Engineer: Which surface of the target does the binder cover?

Analyst: A patch made mostly of loops on a B30.2/SPRY domain-containing protein from Cyprinidae, the carp family. The binder, a nanobody, meets it with its three CDR loops and some framework. Structures and outcomes alike come from computational prediction, not from an assay.

Engineer: These are the starting sequences, numbered sequentially rather than by an antibody scheme.

Target: HDNQRLLQSSVFTAPVTLDPDTASNKLQVSEDYTSVEYVEEKLHVSDNPKRLQEGVLASQGFSSGVHCWDVEVGDSNNWTLGVMGEMVNRKKLCKMDPKNRFWCFRNVDGKYKKGTKPISDFDSNERPNVIRLQLDFDKGELRFIEPFRNSSLCTYTGGFPERVFPYFNTGDPDSPLSLFPANKQNI

Binder: EVQLVESGGGLVQPGGSLRLSCAASGVTDGTYVMGWFRQAPGKGREFVATHYEEDGEDRTNYADSVKGRFTISRDNAGNSVYLQMNSLRAEDTAVYYCLFQVYDDEDPDTSYRYWGQGTQVTVSS

The two are predicted to dock like this:
């Protein structure tokens, strides 16, 4: 019944689940659609029109409203999280920036990036193991948050011109990316 | 400075049609997207349709709620965008805003959005 707690987690989050039909042939999606791991040998999967060259999408796309999902990245040094525009050419590799319809926060060999730009390293005690993504489509914002300290990691404010899908990629065979169940509001 | 002028809104009965127009001025060369968003009272601005050119081909995308009923198009010069709205429903009632979004050539992580002042569409019997 504490009104101040509405600021913390007041956004209702619907479940985000992975769409295995969109996963590259280097990514194995779990049977419950909640985790993805990098495999060193290519999977024998069909080359359908939805399948990405790299990464995997959620089944849910957003074109309005506020949405939140949490991703466990663990100790991995090779991942990309964000949203991808619906009309991105899925068969072409491109730079991971908003001009190419990607809005991403990345860990590339232990170095953090906002899209294509490096950002400052964290010390070992402050490295995020869980990333919270908050999409406010109406305001055109995507925020990346470390949820236990409630600290901002990076933010996009330039808006989204089309429906976007949560995007996930990992190149670390020892550390899968995992989605958490939908959060309850703190009331 | 980019400026957008919408027109074509009005009052229409359910099942009717309207055509919205948006004329852009002050446009420079570069990578940009034009589209339409809408805002019903008490709600946020939601995506309706977008149009852009990639590799010499026109690309369009629509919100699920309008697919098959709305069609976005652009004039030959690329400075005007249109939204043909057919089979209108009460839930389409909103202020419709033209969007022009441009990406910074020097900072690809940055984009700028320009909005028109909006045109009211009201669907009522």

Each step edits the binder's baseline, the best design so far. What happens with Glu54→Leu, Tyr103→Gln and Pro108→Met?

Analyst: In CDR2, Glu54 grazes target Met87. In CDR3, Tyr103 rests against target Pro98 and Lys99, and Pro108 against Asp97. The modelled interface deteriorates sharply. No reliable pose emerges, so the cause is unclear.

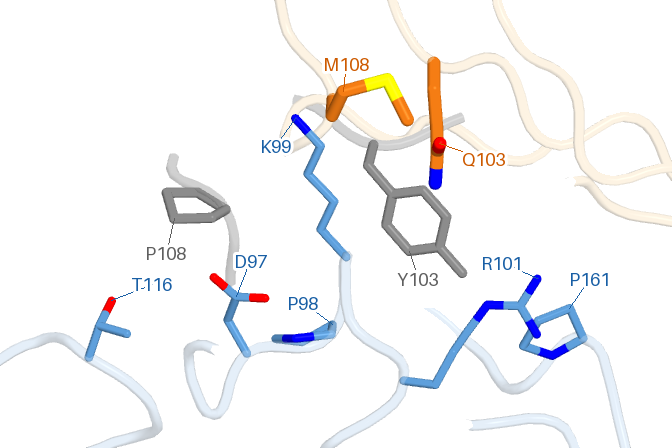
Pro108→Met and Tyr103→Gln overlaid on the earlier pose near target Asp97, Pro98 and Lys99, with old side chains gray, new ones orange and target residues blue. Here and below, any dashes link polar atoms that lie close in one sampled model; some don't hold up in repeat predictions, and the text doesn't count them.

Engineer: What about Thr31→Glu, Gln101→Ser and Asp109→Thr?

Analyst: CDR1's Thr31 touches target Lys99. In CDR3, Gln101 hydrogen-bonds to target Gly159's backbone and touches Pro161, while Asp109 meets Pro98 and Lys117. The combination is predicted to be very damaging. Placement is again too uncertain to blame any one edit.

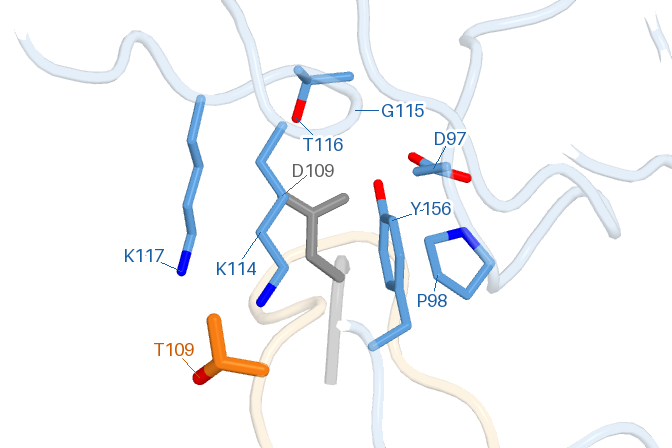
Asp109→Thr overlaid on the earlier pose near target Pro98, Thr116 and Lys117.

Engineer: And Glu54→Leu alone?

Analyst: Giving up that glancing contact with target Met87 is predicted to be advantageous, and this becomes the baseline. Leucine only brushes target Lys99, while binder Tyr52 gains a hydrogen bond to target Glu162 and some framework contacts disappear. The benefit may be indirect.

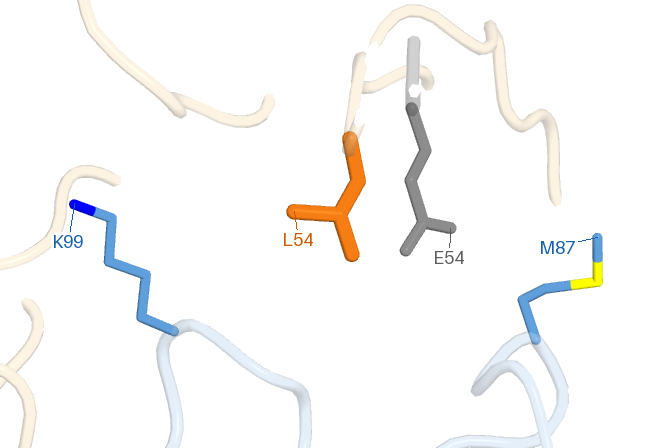
Glu54→Leu with target Met87 and Lys99.

Engineer: What does Arg113→Gln do in CDR3?

Analyst: Arginine here touches target Gly159 and hydrogen-bonds to Phe160's backbone. The edit is predicted to destabilize the complex. Glutamine keeps both interactions and adds target Gly158, so the contacts leave the decline unexplained.

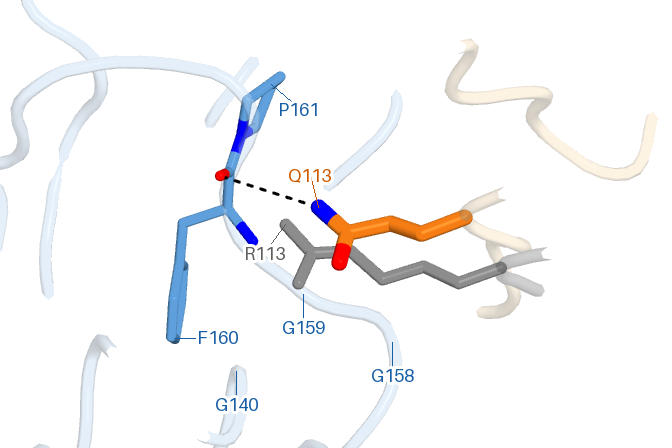
Arg113→Gln with target Gly158, Gly159 and Phe160.

Engineer: Suppose Arg113→Gln comes with Tyr52→Ser and Gln101→Ile?

Analyst: Besides arginine's contacts, Tyr52 meets target Arg101 and Glu162, and Gln101 hydrogen-bonds to target Gly158's backbone. The modelled interface improves, and all three carry forward. Ser52 hydrogen-bonds to target Arg101, Ile101 lies across Gly159, Phe160 and Pro161, and Gln113 bonds to the backbone of Lys139 and Thr157. Isoleucine plausibly suits that nonpolar stretch, but the credit belongs to the set.

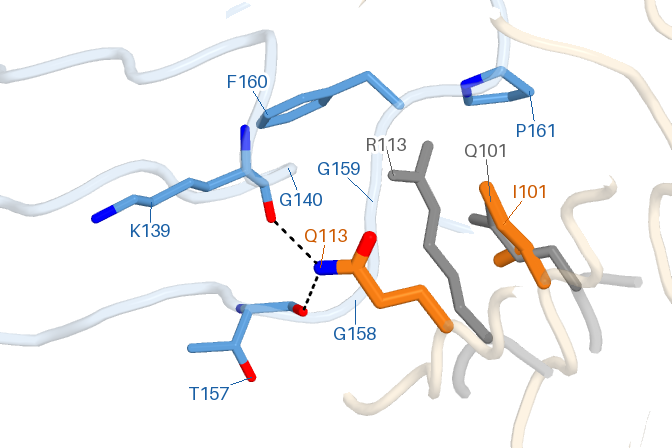
Arg113→Gln and Gln101→Ile with target Lys139, Thr157, Phe160 and Pro161.

Engineer: How do Asp109→Glu and Ser111→Val fare?

Analyst: Asp109 now hydrogen-bonds to target Thr116 and the backbone of Thr116 and Lys117; Ser111 skims Pro98 and Gly158. The pair is predicted to destabilize the complex greatly. Glu109 reaches target Tyr156 but loses the Lys117 bond, and Val111 presses on Pro98 and Gly158. The added bulk may displace CDR3, since binder residues 101 and 113 also lose contacts.

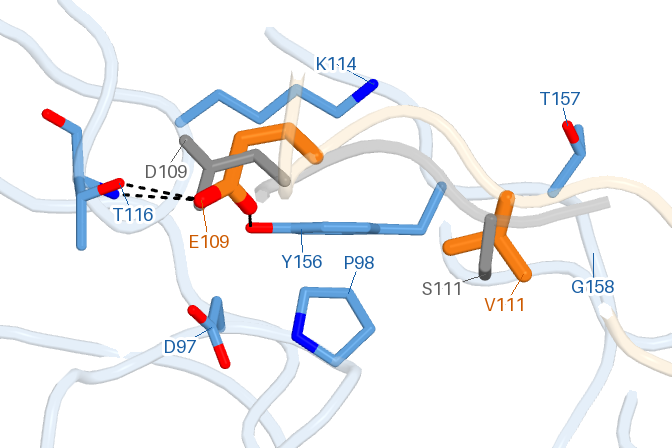
Asp109→Glu and Ser111→Val with target Pro98, Thr116, Tyr156 and Gly158.

Engineer: What about Ile101→Val?

Analyst: Isoleucine covers target Gly159, Phe160 and Pro161. With valine, the modelled interface deteriorates. One carbon smaller, it merely grazes target Gly158 and Pro161, suggesting that this patch needs reach as well as hydrophobicity.

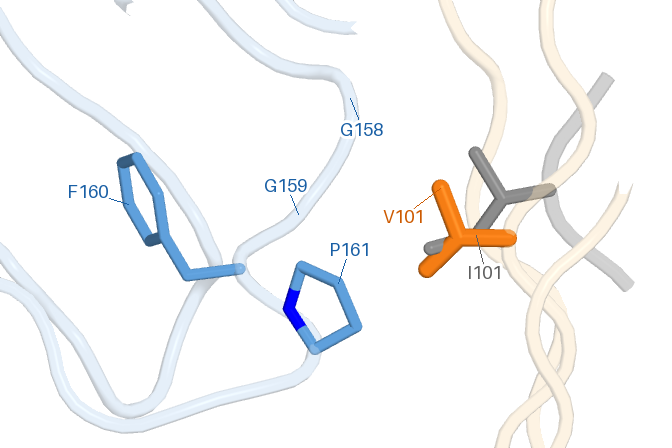
Ile101→Val with target Gly158 through Pro161.

Engineer: And Tyr103→Phe with Gln113→Ile?

Analyst: Tyr103 lies against target Pro98 and Lys99 and hydrogen-bonds to Arg101; Gln113 bonds to the backbone of Lys139 and Thr157. The change is predicted to be damaging. Phe103 keeps the packing, and Ile113 touches only target Gly158. Neither side chain can hydrogen-bond, a likely cost at either position or both.

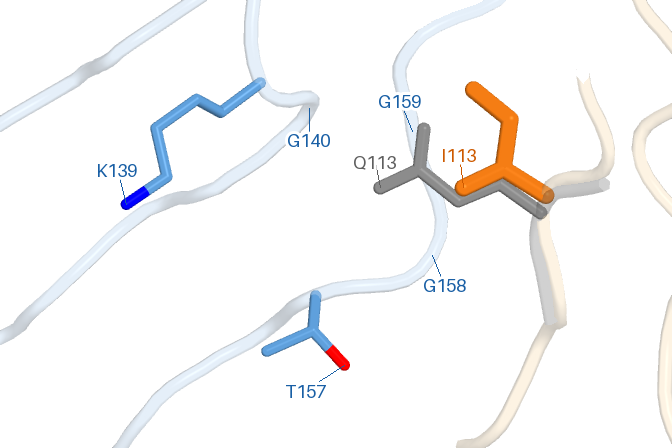
Gln113→Ile with target Lys139, Thr157 and Gly158.

Engineer: What follows from Val33→Ala, Ser52→Phe and Gln113→Arg?

Analyst: CDR1's Val33 touches target Pro161, Ser52 bonds to Arg101, and Gln113 to Lys139 and Thr157. Together the edits are predicted to destabilize the complex. Ala33 still meets target Pro161, Phe52 trades its bond for packing on Met87, Arg101 and Glu162, and Arg113 bonds to the backbone of Asp138 and Lys139. The lost bonds may outweigh the packing.

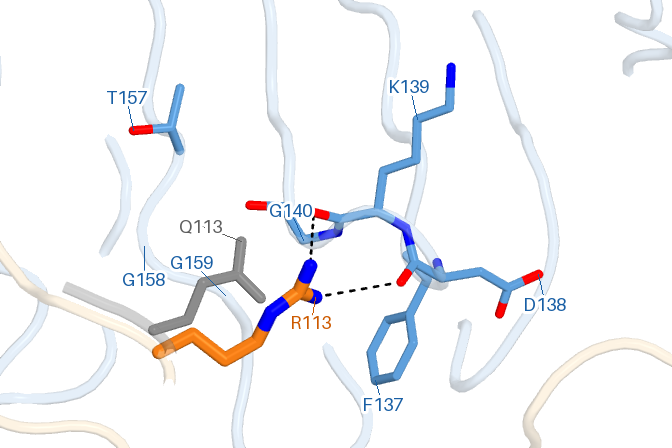
Gln113→Arg with target Asp138, Lys139 and Thr157.

Engineer: What does Pro108→Met do by itself?

Analyst: Proline touches target Asp97. Its replacement is predicted to be tolerated, without advancing the baseline. Methionine keeps that contact and adds target Lys95, so proline's rigidity seems dispensable here.

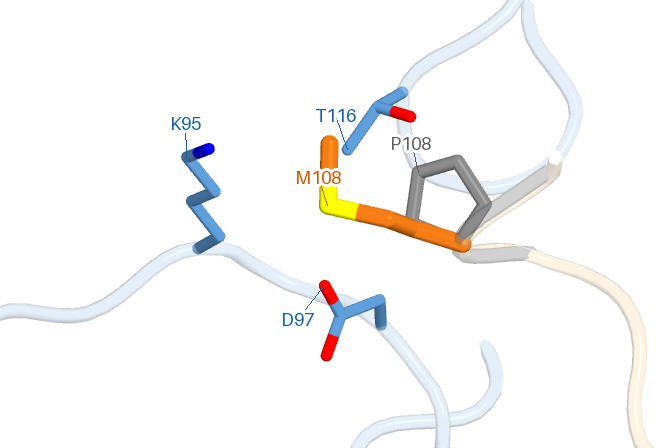
Pro108→Met with target Lys95 and Asp97.

Engineer: And Gln113→Arg alone?

Analyst: Glutamine bonds to the backbone of target Lys139 and Thr157 and lies along Gly158 and Gly159. The modelled interface deteriorates. Arginine swaps the Thr157 bond for one to Asp138 and leaves Gly158. It was preferred earlier, so the choice apparently depends on binder residues 52, 101 or both.

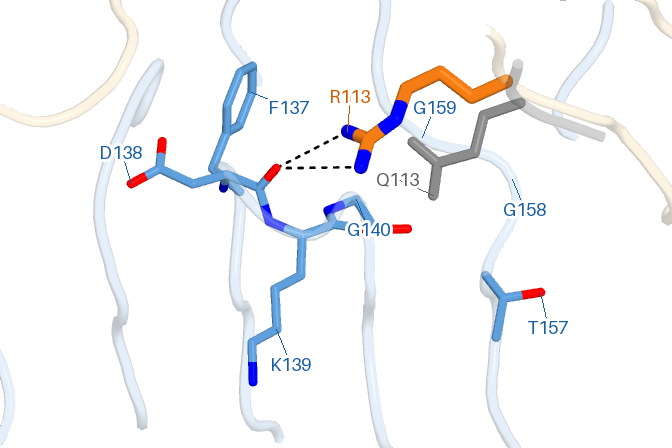
Gln113→Arg with target Asp138, Thr157 and Gly158.

Engineer: How about Val33→Ala with Leu99→His?

Analyst: Val33 touches target Pro161, while CDR3's Leu99 now has no consistent partner. The pair is predicted to stabilize the complex and joins the baseline. Ala33 only skims target Arg101 and Pro161, and His99 skims Phe160. Elsewhere, binder Glu53's backbone bonds to target Arg101 and binder Asn61 to target Glu86, so the nanobody may settle differently.

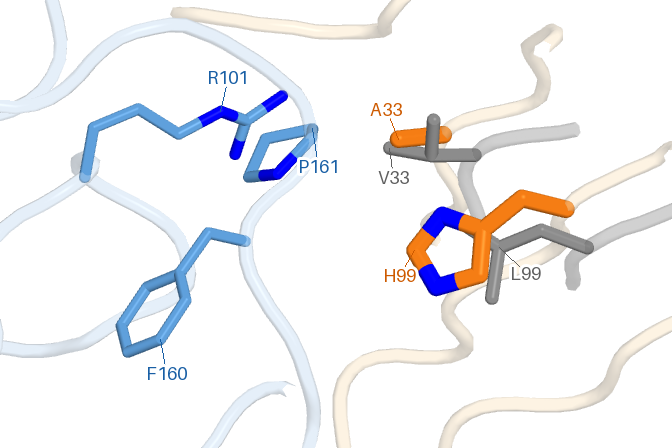
Val33→Ala and Leu99→His with target Arg101, Phe160 and Pro161.

Engineer: What happens with Thr31→Trp, Asp109→His and Gln113→Leu?

Analyst: Thr31 meets target Lys99, Asp109 bonds to Thr116 and Lys117, and Gln113 to Lys139 and Thr157. The modelled interface deteriorates steeply. Trp31 shifts to target Arg101, His109 spreads wider but loses the Lys117 bond, and Leu113 makes no hydrogen bonds. Binder Phe47 also loses target Pro161 and Glu162, hinting that the edits disturb the whole pose.

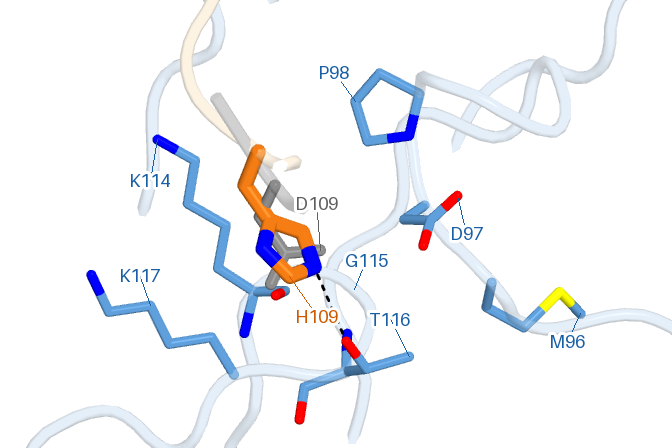
Asp109→His with target Asp97, Lys114, Thr116 and Lys117.

Engineer: What about Asp105→Tyr in CDR3?

Analyst: Aspartate forms a salt bridge with target Lys99. The modelled interface is essentially unchanged, and the baseline stays. Tyrosine finds no lasting partner, but binder Tyr32 picks up target Lys99 and Arg101, perhaps compensating.

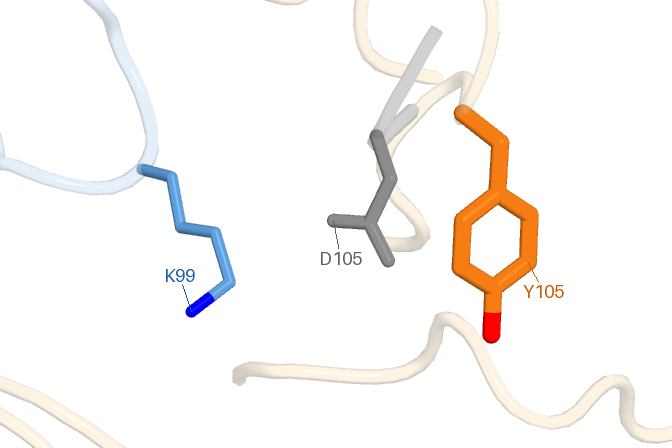
Asp105→Tyr with target Lys99.

Engineer: And Glu53→Trp in CDR2?

Analyst: Glu53 bonds through its backbone to target Arg101. The edit is predicted to be tolerated, but is not retained. Tryptophan keeps that bond, which probably explains why the side chain matters little.

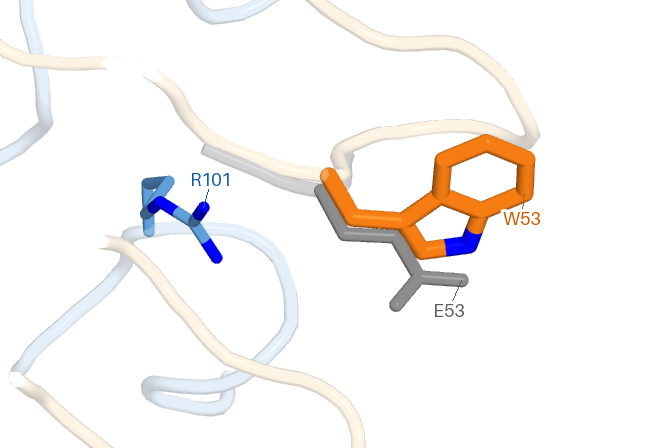
Glu53→Trp with target Arg101.

Engineer: Which design comes out best overall?

Analyst: The one carrying Val33→Ala, Tyr52→Ser, Glu54→Leu, Leu99→His, Gln101→Ile and Arg113→Gln. Its interface is confidently modelled and predicted to be far better than the starting one.

Final binder: EVQLVESGGGLVQPGGSLRLSCAASGVTDGTYAMGWFRQAPGKGREFVATHSELDGEDRTNYADSVKGRFTISRDNAGNSVYLQMNSLRAEDTAVYYCHFIVYDDEDPDTSYQYWGQGTQVTVSS

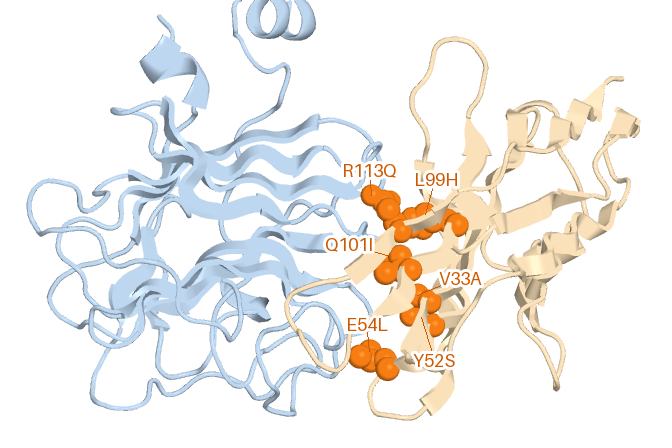
The final complex, with the target pale blue, the binder pale orange and the changed side chains as orange spheres.

Engineer: So what does this target want?

Analyst: The predictions favor isoleucine over valine at binder position 101, covering target Gly159 to Pro161, and with it a glutamine at 113 bonding to exposed backbone. They favor leucine at 54, which ends up against target Met87, Asn100 and Arg101. Small, polar Ser52 and the Ala33/His99 pair are supported only in combination. Binder Phe37 and Phe47 supply aromatic packing on target Phe137, and binder Tyr103 both packs and hydrogen-bonds around target Pro98 to Arg101.

Binder positions 53, 105 and 108 each accept the substitution tried. The predictions argue against nonpolar residues at 113 and against replacing Asp109, the partner of target Thr116 and Lys117, although those changes always come with other edits.